# Recognising an exposed strand surface on the bS18 acetyltransferase

A site built from β-strands poses a mixed chemical problem. Backbone groups along a strand edge need hydrogen-bond partners, nonpolar side chains need cover, and nearby charges are costly to strip of water. A helical binder, whose own backbone is largely satisfied internally, must meet these demands mainly with side chains.

The target here is [ribosomal protein bS18]-alanine N-acetyltransferase from Pseudomonadota, and its partner is a 94-residue minibinder. All structures are computer models, and every effect on binding is predicted from them rather than measured.

Target sequence: MRFIELEAKDLPHVQQIDKAANLTPWTLHNYQQSLEDPNHYLLGLVNDNDELIATCVYSLVMDEAEILQLVVDKNFQGNGYGYLLLKQVCNILSQTATQLFLEVRVGNTTAINLYHKLGFNIVGKRKNYYHVNGKYVDAILMAKTFLTFGDEE

Starting binder: MSLEELEREVLEEARRQREEFKEVEPEEQKEFFNEVMFDLMDELALRILRGEITVRDALEELRERAEKYSKDPEGDYQHAVDLFRYQLRRALGR

The predicted pose of the binder on its target:
């Protein structure tokens, strides 16, 4: 297992993994826009056979970070790879961010439990944030504070 | 913005955050935060705005309160810190 920085050549495959695994997948254009954004970072997890297992897109602006998309290939789900990848993102950001935020739809208990295990806590709620299958669904806002760098005034 | 306006905005944001907290958290967590943590968080936020304490001083007081009254001190401390910093960020634009 190793972490890689995703490149333009990887994006069609990333999008295929996302579409197969998520209810609200990003488009290829969304991934291309993130790759071009100087504040966005695209990290992948690959196995020893160079198979792409999981991807995370996150942002860092000043000292505030956000998880924008996290995807685990459906054929590799249930093995802790989402945790492993997000833990690495947290390790990277602990050096430069004071807080990391994410939004998750109400009812995505698997993702919420994953984030709790990584030290995220619920800090807010956004009504009607998602539009899924003709319905509006609330989002939970979760945050993790990096105490080693975040003790300044 | 004046100090009085900042204090008002911090307390208003705290109030909004509490309403959202009530909608999504388990009852035991709501009771603990309502009875033990939220009033302290308001006091600490105002003392920071007034220059009476630092953020580090406030976090230490949150830790001490959780250690004294919580069944899960490290977990409740971390949760309080996450709420407290988010609350200040929203109110102060940081």
């Amino acid at each position: 297992m190793r972490f890689i920085e995703l490149e333009a050549k990887d994006l069609p495959h990333v999008q295929q993994i996302d579409k197969a695994a998520n209810l609200t997948p990003w488009t290829l254009h969304n991934y291309q826009q993130s790759l071009e954004d100087p504040n966005h970072y695209l990290l992948g997890l690959v196995n020893d056979n160079d198979e792409l297992i999981a991807t995370c897109v996150y942002s860092l602006v000043m000292d505030e970070a956000e998880i924008l998309q996290l995807v685990v290939d459906k054929n590799f789900q249930g093995n802790g790879y989402g945790y492993l990848l997000l833990k690495q993102v947290c390790n990277i950001l602990s050096q430069t961010a004071t807080q990391l935020f994410l939004e998750v739809r109400v009812g995505n208990t698997t993702a919420i439990n994953l984030y709790h295990k990584l030290g995220f806590n619920i800090v807010g709620k956004r009504k009607n944030y998602y539009h899924v299958n003709g319905k509006y669904v609330d989002a939970i806002l979760m945050a993790k504070t990096f105490l080693t760098f975040g003790d300044e005034e | 913005m004046s100090l009085e306006e900042l204090e008002r905005e911090v307390l208003e944001e705290a109030r909004r955050q509490r309403e959202e907290f009530k909608e999504v958290e388990p009852e035991e967590q709501k009771e603990f935060f309502n009875e033990v943590m939220f009033d302290l968080m308001d006091e600490l936020a105002l003392r920071i705005l007034r220059g009476e304490i630092t953020v580090r001083d406030a976090l230490e007081e949150l830790r001490e309160r959780a250690e004294k009254y919580s069944k899960d001190p490290e977990g409740d401390y971390q949760h309080a810190v996450d709420l407290f910093r988010y609350q200040l960020r929203r109110a102060l634009g940081r």

Initially, binder helix 1 lies along target residues I122 to K125, while helix 4 crosses the target's N121, V123, F101, L141 and T145. Each variant is compared with the parent sequence, meaning the best design so far, and its substitutions are carried forward only if it improves on that parent.

## 1. E20D and H79R

Together, E20D and H79R are predicted to diminish binding. In the parent sequence, binder E20 and H79 hydrogen-bond to the target backbone at K125 and I122, respectively. A shorter acid and a longer base may both misplace these bonds, but the variant has no reliably modelled position in which to check.

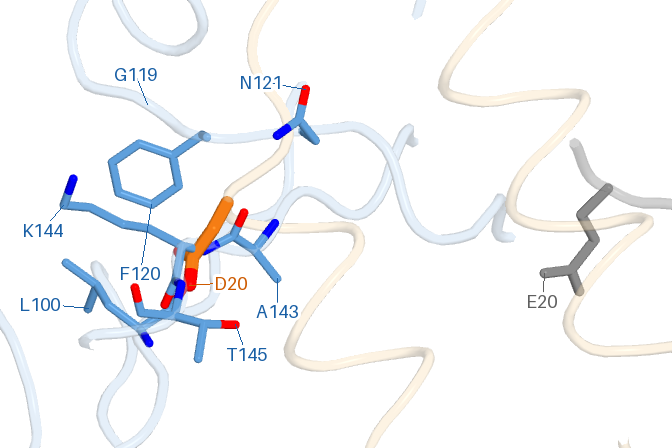
E20D, with the variant overlaid on the parent's pose, shows the old side chain in gray, the new in orange, and target residues including N121, A143 and T145 in blue. Here and below, any dashes link polar atoms that lie close in one sampled model; the text follows the consensus of the predictions, so the two can differ.

## 2. E25R and L83H

With E25R and L83H, predicted affinity falls. Binder E25 only grazes target I122 in the parent, whereas L83 rests against target V123. Polar histidine may be a poor partner for valine, although the new binding arrangement is uncertain and neither substitution is tested alone.

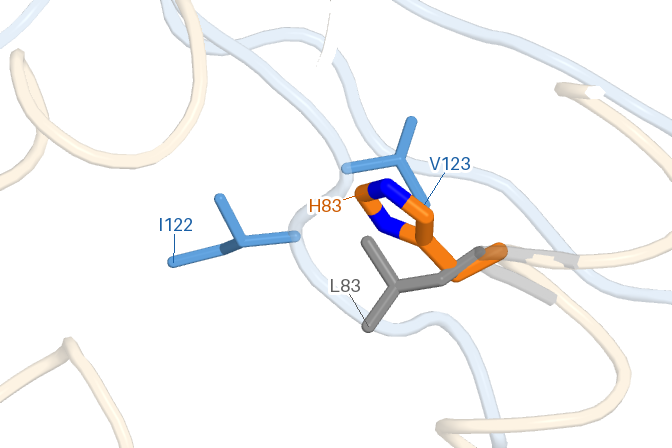
L83H is shown with target I122 and V123.

## 3. T54R and R85Y

The pair T54R and R85Y is predicted to boost binding and enters the parent sequence. Where binder R85 merely brushes the target, tyrosine settles against target T98, Q99 and T145, and the backbone of binder D82 gains a hydrogen bond to Q99. A rigid ring plausibly covers this uncharged patch better than a flexible cation. Binder R54 adds only a glancing contact with target E153, but may contribute.

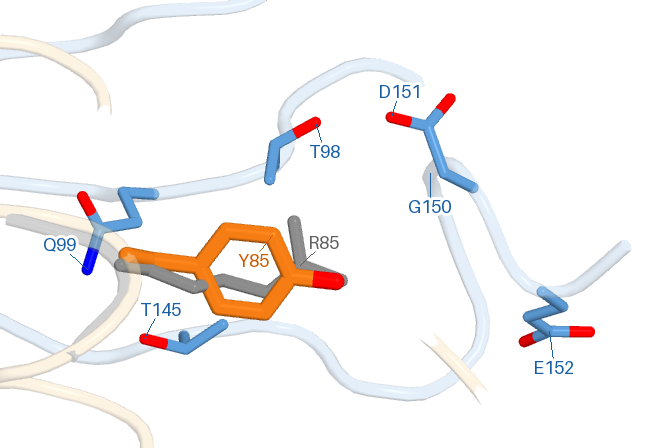
R85Y is shown with target residues including T98, Q99 and T145.

## 4. E20D and H79R

On the updated parent, E20D and H79R are again predicted to diminish binding. Binder D20 still touches target G124 and K125, and R79 still touches target N121, but both lose their hydrogen bonds to the target backbone. Binder Q17 also loses its bond to the backbone of target V123, and binder V24 parts from K125. Proximity to the strand seems a poor replacement for hydrogen bonding to it.

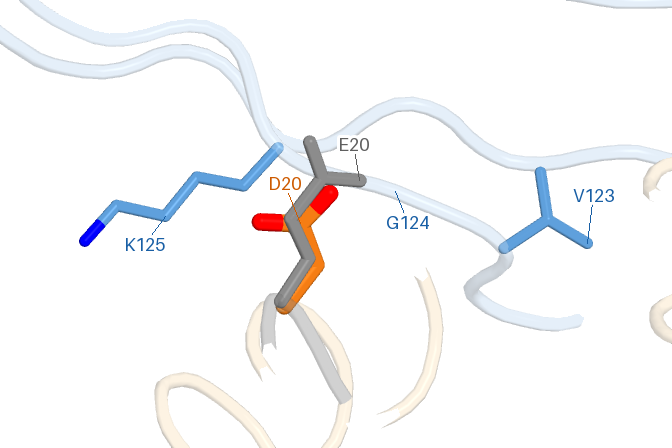
E20D appears beside target V123, G124 and K125.

## 5. R54T and H79R

Combining the reversion R54T with H79R makes predicted affinity fall. Binder position 54 gives up its faint contact with target E153, and position 79 again loses its hydrogen bond to target I122. A salt bridge gained between binder R89 and target E64 does not compensate. The recurring loss suggests that histidine has a geometry arginine cannot reproduce here.

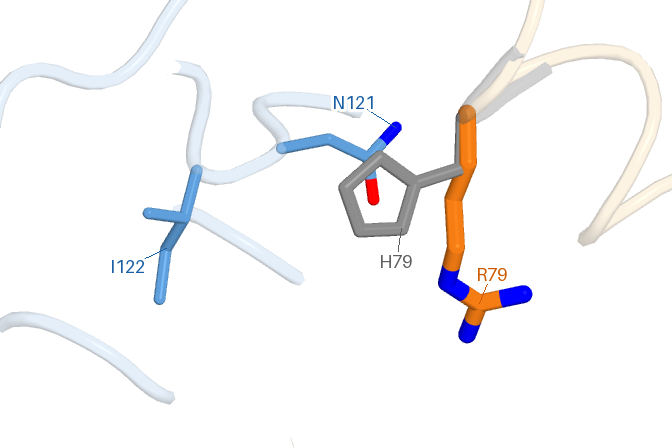
H79R is drawn with target N121 and I122.

## 6. E9R and R89F

After E9R and R89F, predicted affinity rises, and both are retained. Binder R89 forms a salt bridge with target D63 and a hydrogen bond with T98; phenylalanine instead lies against target E64, T98 and Q99. Exposed polar bonds compete with water, so covering the carbon portions of these side chains may be worth more, even though binder Y86 loses contact with target F101. Binder position 9 stays off the interface, and its share is unknown.

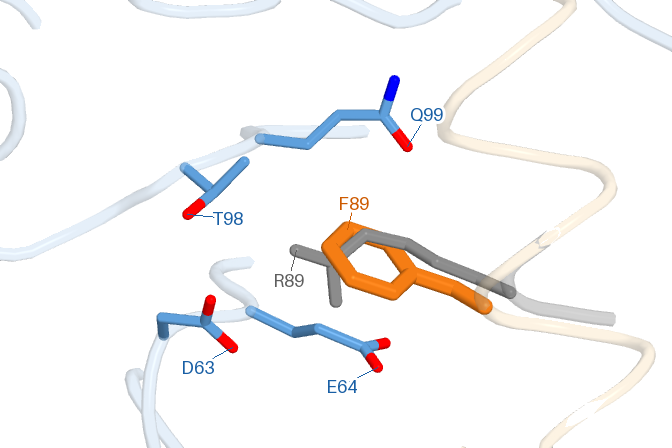
R89F is shown among target D63, E64, T98 and Q99.

## 7. A14L and V36E

A14L with V36E is predicted to boost binding, giving a new parent sequence. Neither position makes a lasting target contact before or after, so the effect is probably indirect, perhaps a reseating of helix 1. Binder F21, V24 and Y86 gain contacts with target V123, G124 and F101, respectively. Meanwhile, binder Q17 and E20 lose their hydrogen bonds to the target backbone, which suggests that closer packing can replace these particular bonds.

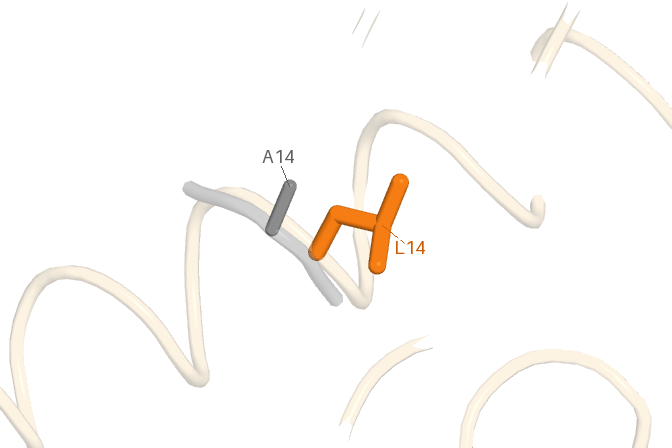
A14L is shown with no target residue near enough to draw.

## 8. L83M and Y86R

When L83M accompanies Y86R, predicted affinity falls. Binder M83 preserves the contact with target V123. Binder Y86 covers target F101, V123 and L141, of which arginine keeps only F101. Arginine gains a salt bridge to target E64 and bonds to Q99 through its backbone, but also approaches the positive R126. Lost nonpolar cover and charge repulsion probably outweigh the new polar contacts, including those gained by helix 1.

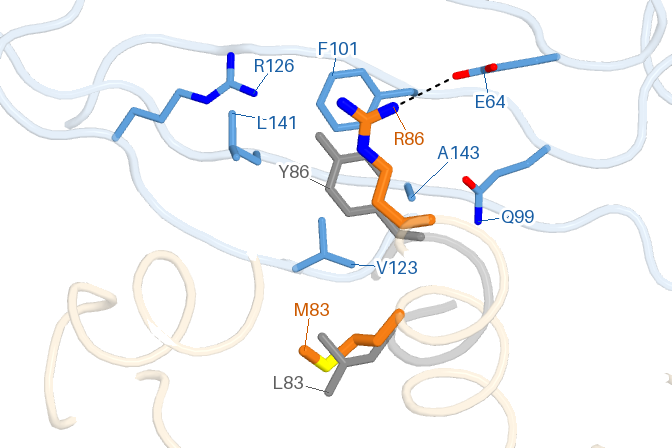
Y86R and L83M appear with target residues including E64, F101, V123, R126 and L141.

## 9. E20D and E25I

E20D and E25I are predicted to boost binding, and both join the parent sequence. The contacts do not explain why: binder D20 only skims target K125, and position 25 has no persistent partner. Unlike in variant 4, however, the parent's E20 has no hydrogen bond to the strand, so shortening it may cost little.

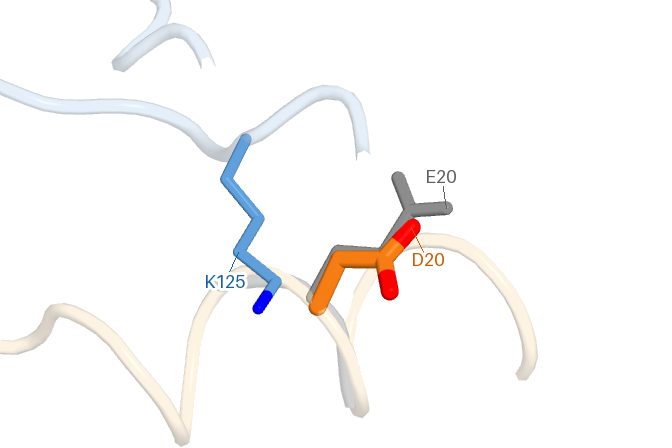
E20D is drawn beside target K125.

## 10. L83W and Y85N

For L83W with Y85N, predicted affinity falls. Binder W83 keeps contact with target V123 and adds a hydrogen bond to its backbone, as does binder Q87. However, Y85 covers target T98, T145 and L147, whereas the smaller asparagine scarcely reaches Q99 and T145. That lost coverage is a likely cost, though tryptophan's bulk may also matter.

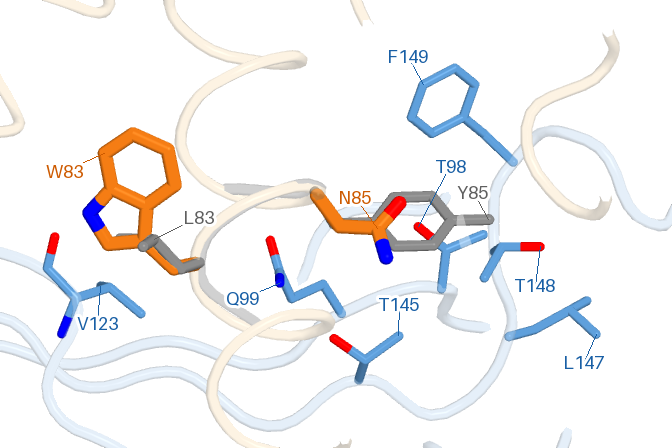
Y85N and L83W are shown with target residues including T98, Q99, V123, T145 and L147.

## 11. Q78E and D82Y

Q78E and D82Y are predicted to diminish binding sharply. In the parent, binder D82 hydrogen-bonds to target Q99, N121 and T145, including the T145 backbone, while Q78 hardly meets N121. The variant cannot be placed on the target with confidence. Tyrosine probably cannot fit a network organised around a compact carboxylate, although Q78E may add to the loss.

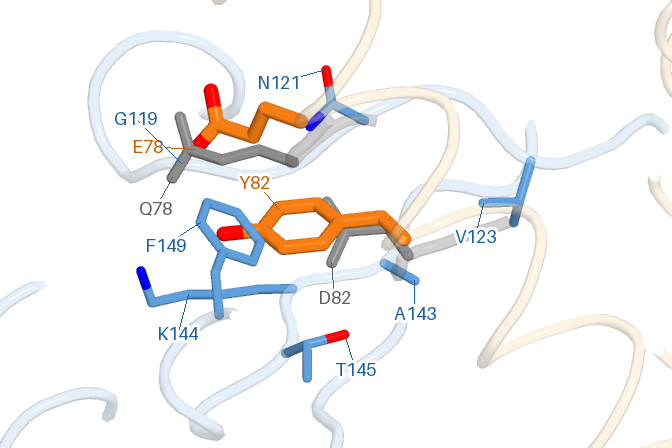
D82Y and Q78E appear with target residues including N121, A143 and T145.

## 12. V55T and L59V

V55T and L59V leave predicted affinity essentially unchanged, so the parent sequence stands. Both lie on binder helix 3, where position 55 has no regular target contact. Position 59 loses a marginal contact with target L147, which binder Y77 now meets. Such peripheral changes are consistent with a neutral result.

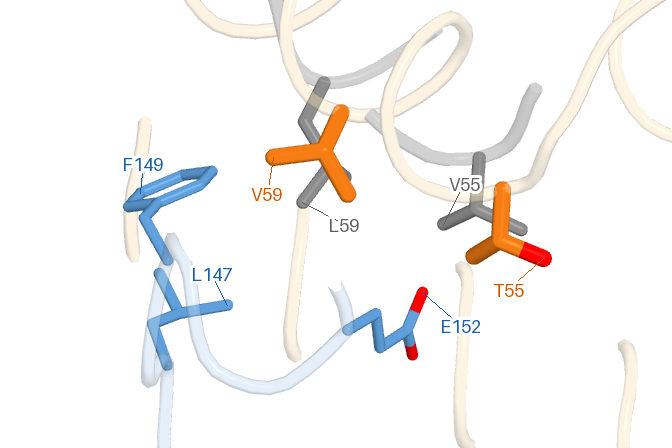
L59V and V55T are drawn with target L147, F149 and E152.

## 13. F21G and V55P

With F21G and V55P in place, predicted affinity falls. Removing the binder's F21 ring uncovers target I122 and leaves only a trace of contact with V123. Binder position 55 remains away from the target. Glycine and proline can both destabilise helices, so lost packing cannot be separated from an effect on the fold.

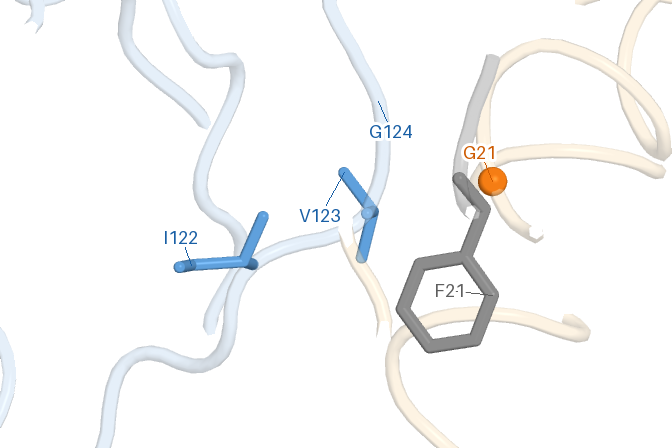
F21G is shown beside target I122, V123 and G124.

## 14. F21W and Y85L

Under F21W and Y85L, predicted affinity holds about level, and neither is kept. Binder W21 spans target I122 to G124 and hydrogen-bonds to the I122 backbone. Binder Q87 gains a bond to the backbone of target V123, while binder V24 leaves G124. L85 exchanges tyrosine's partners for target F149. Gains and losses may cancel, or both replacements may simply be tolerated.

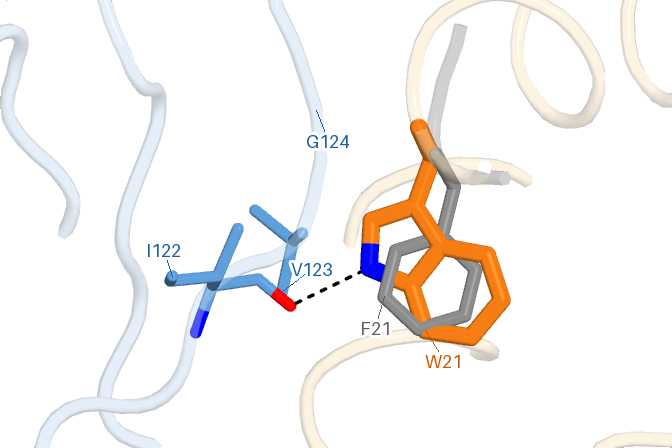
F21W appears with target I122, V123 and G124.

## 15. H79E and L83E

The combination of H79E and L83E is predicted to diminish binding greatly. Binder E79 still touches target N121 but loses the hydrogen bond to the I122 backbone, perhaps because a carboxylate cannot donate one. Binder E83 puts a charge against nonpolar target V123, probably at a high desolvation cost. The salt bridge from binder R94 to target E64 also disappears.

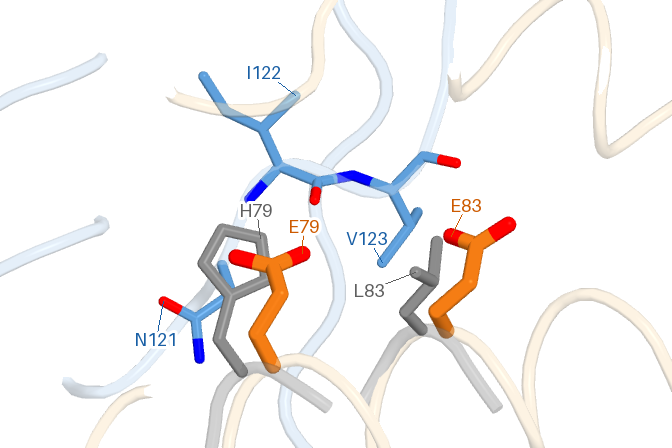
H79E and L83E are drawn with target N121, I122 and V123.

## The resulting design and what the site favors

The best design is variant 9, which carries E9R, A14L, E20D, E25I, V36E, T54R, R85Y and R89F. Its predicted affinity is far above that of the starting binder, and its interface is modelled with confidence.

Final binder: MSLEELERRVLEELRRQREDFKEVIPEEQKEFFNEEMFDLMDELALRILRGEIRVRDALEELRERAEKYSKDPEGDYQHAVDLFYYQLFRALGR

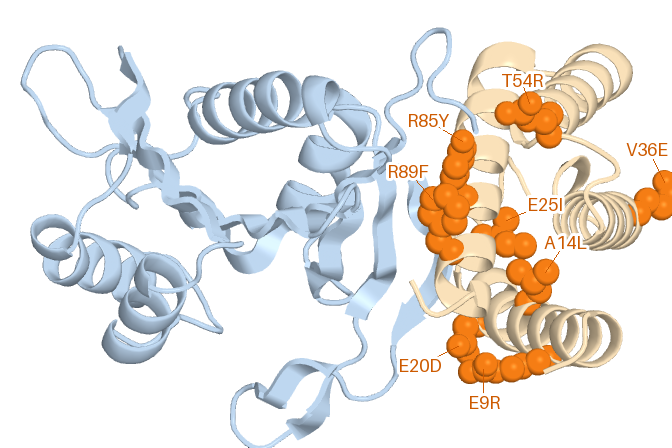
The whole complex shows the target in pale blue and the binder in pale orange, with side chains that differ from the start as orange spheres.

The predictions favor an interface carried by binder helix 4, although paired substitutions make each assignment an inference. Its polar anchors are H79, bonded to the backbone of target I122, and the compact D82, bonded to target N121 and T145. Beside them, aliphatic L83 and aromatic Y86 cover the target's nonpolar patch of V123, F101, L141 and A143. At binder positions 85 and 89, designs with rings fare better than those with arginine, and leucine at 85 is tolerated alongside W21.

On binder helix 1, the predictions favor a large aromatic residue at position 21, with V24 also covering the strand. Charges sit at the rim, where binder E23 pairs with target K125 and binder R94 with target D63 and E64. The binder changes to avoid are arginine or glutamate at 79, bulk at 82, replacement of leucine at 83 (especially by an acid), a cation at 86, and small side chains at 21 or 85. In these models, added salt bridges and hydrogen bonds do not reliably repay the loss of nonpolar cover.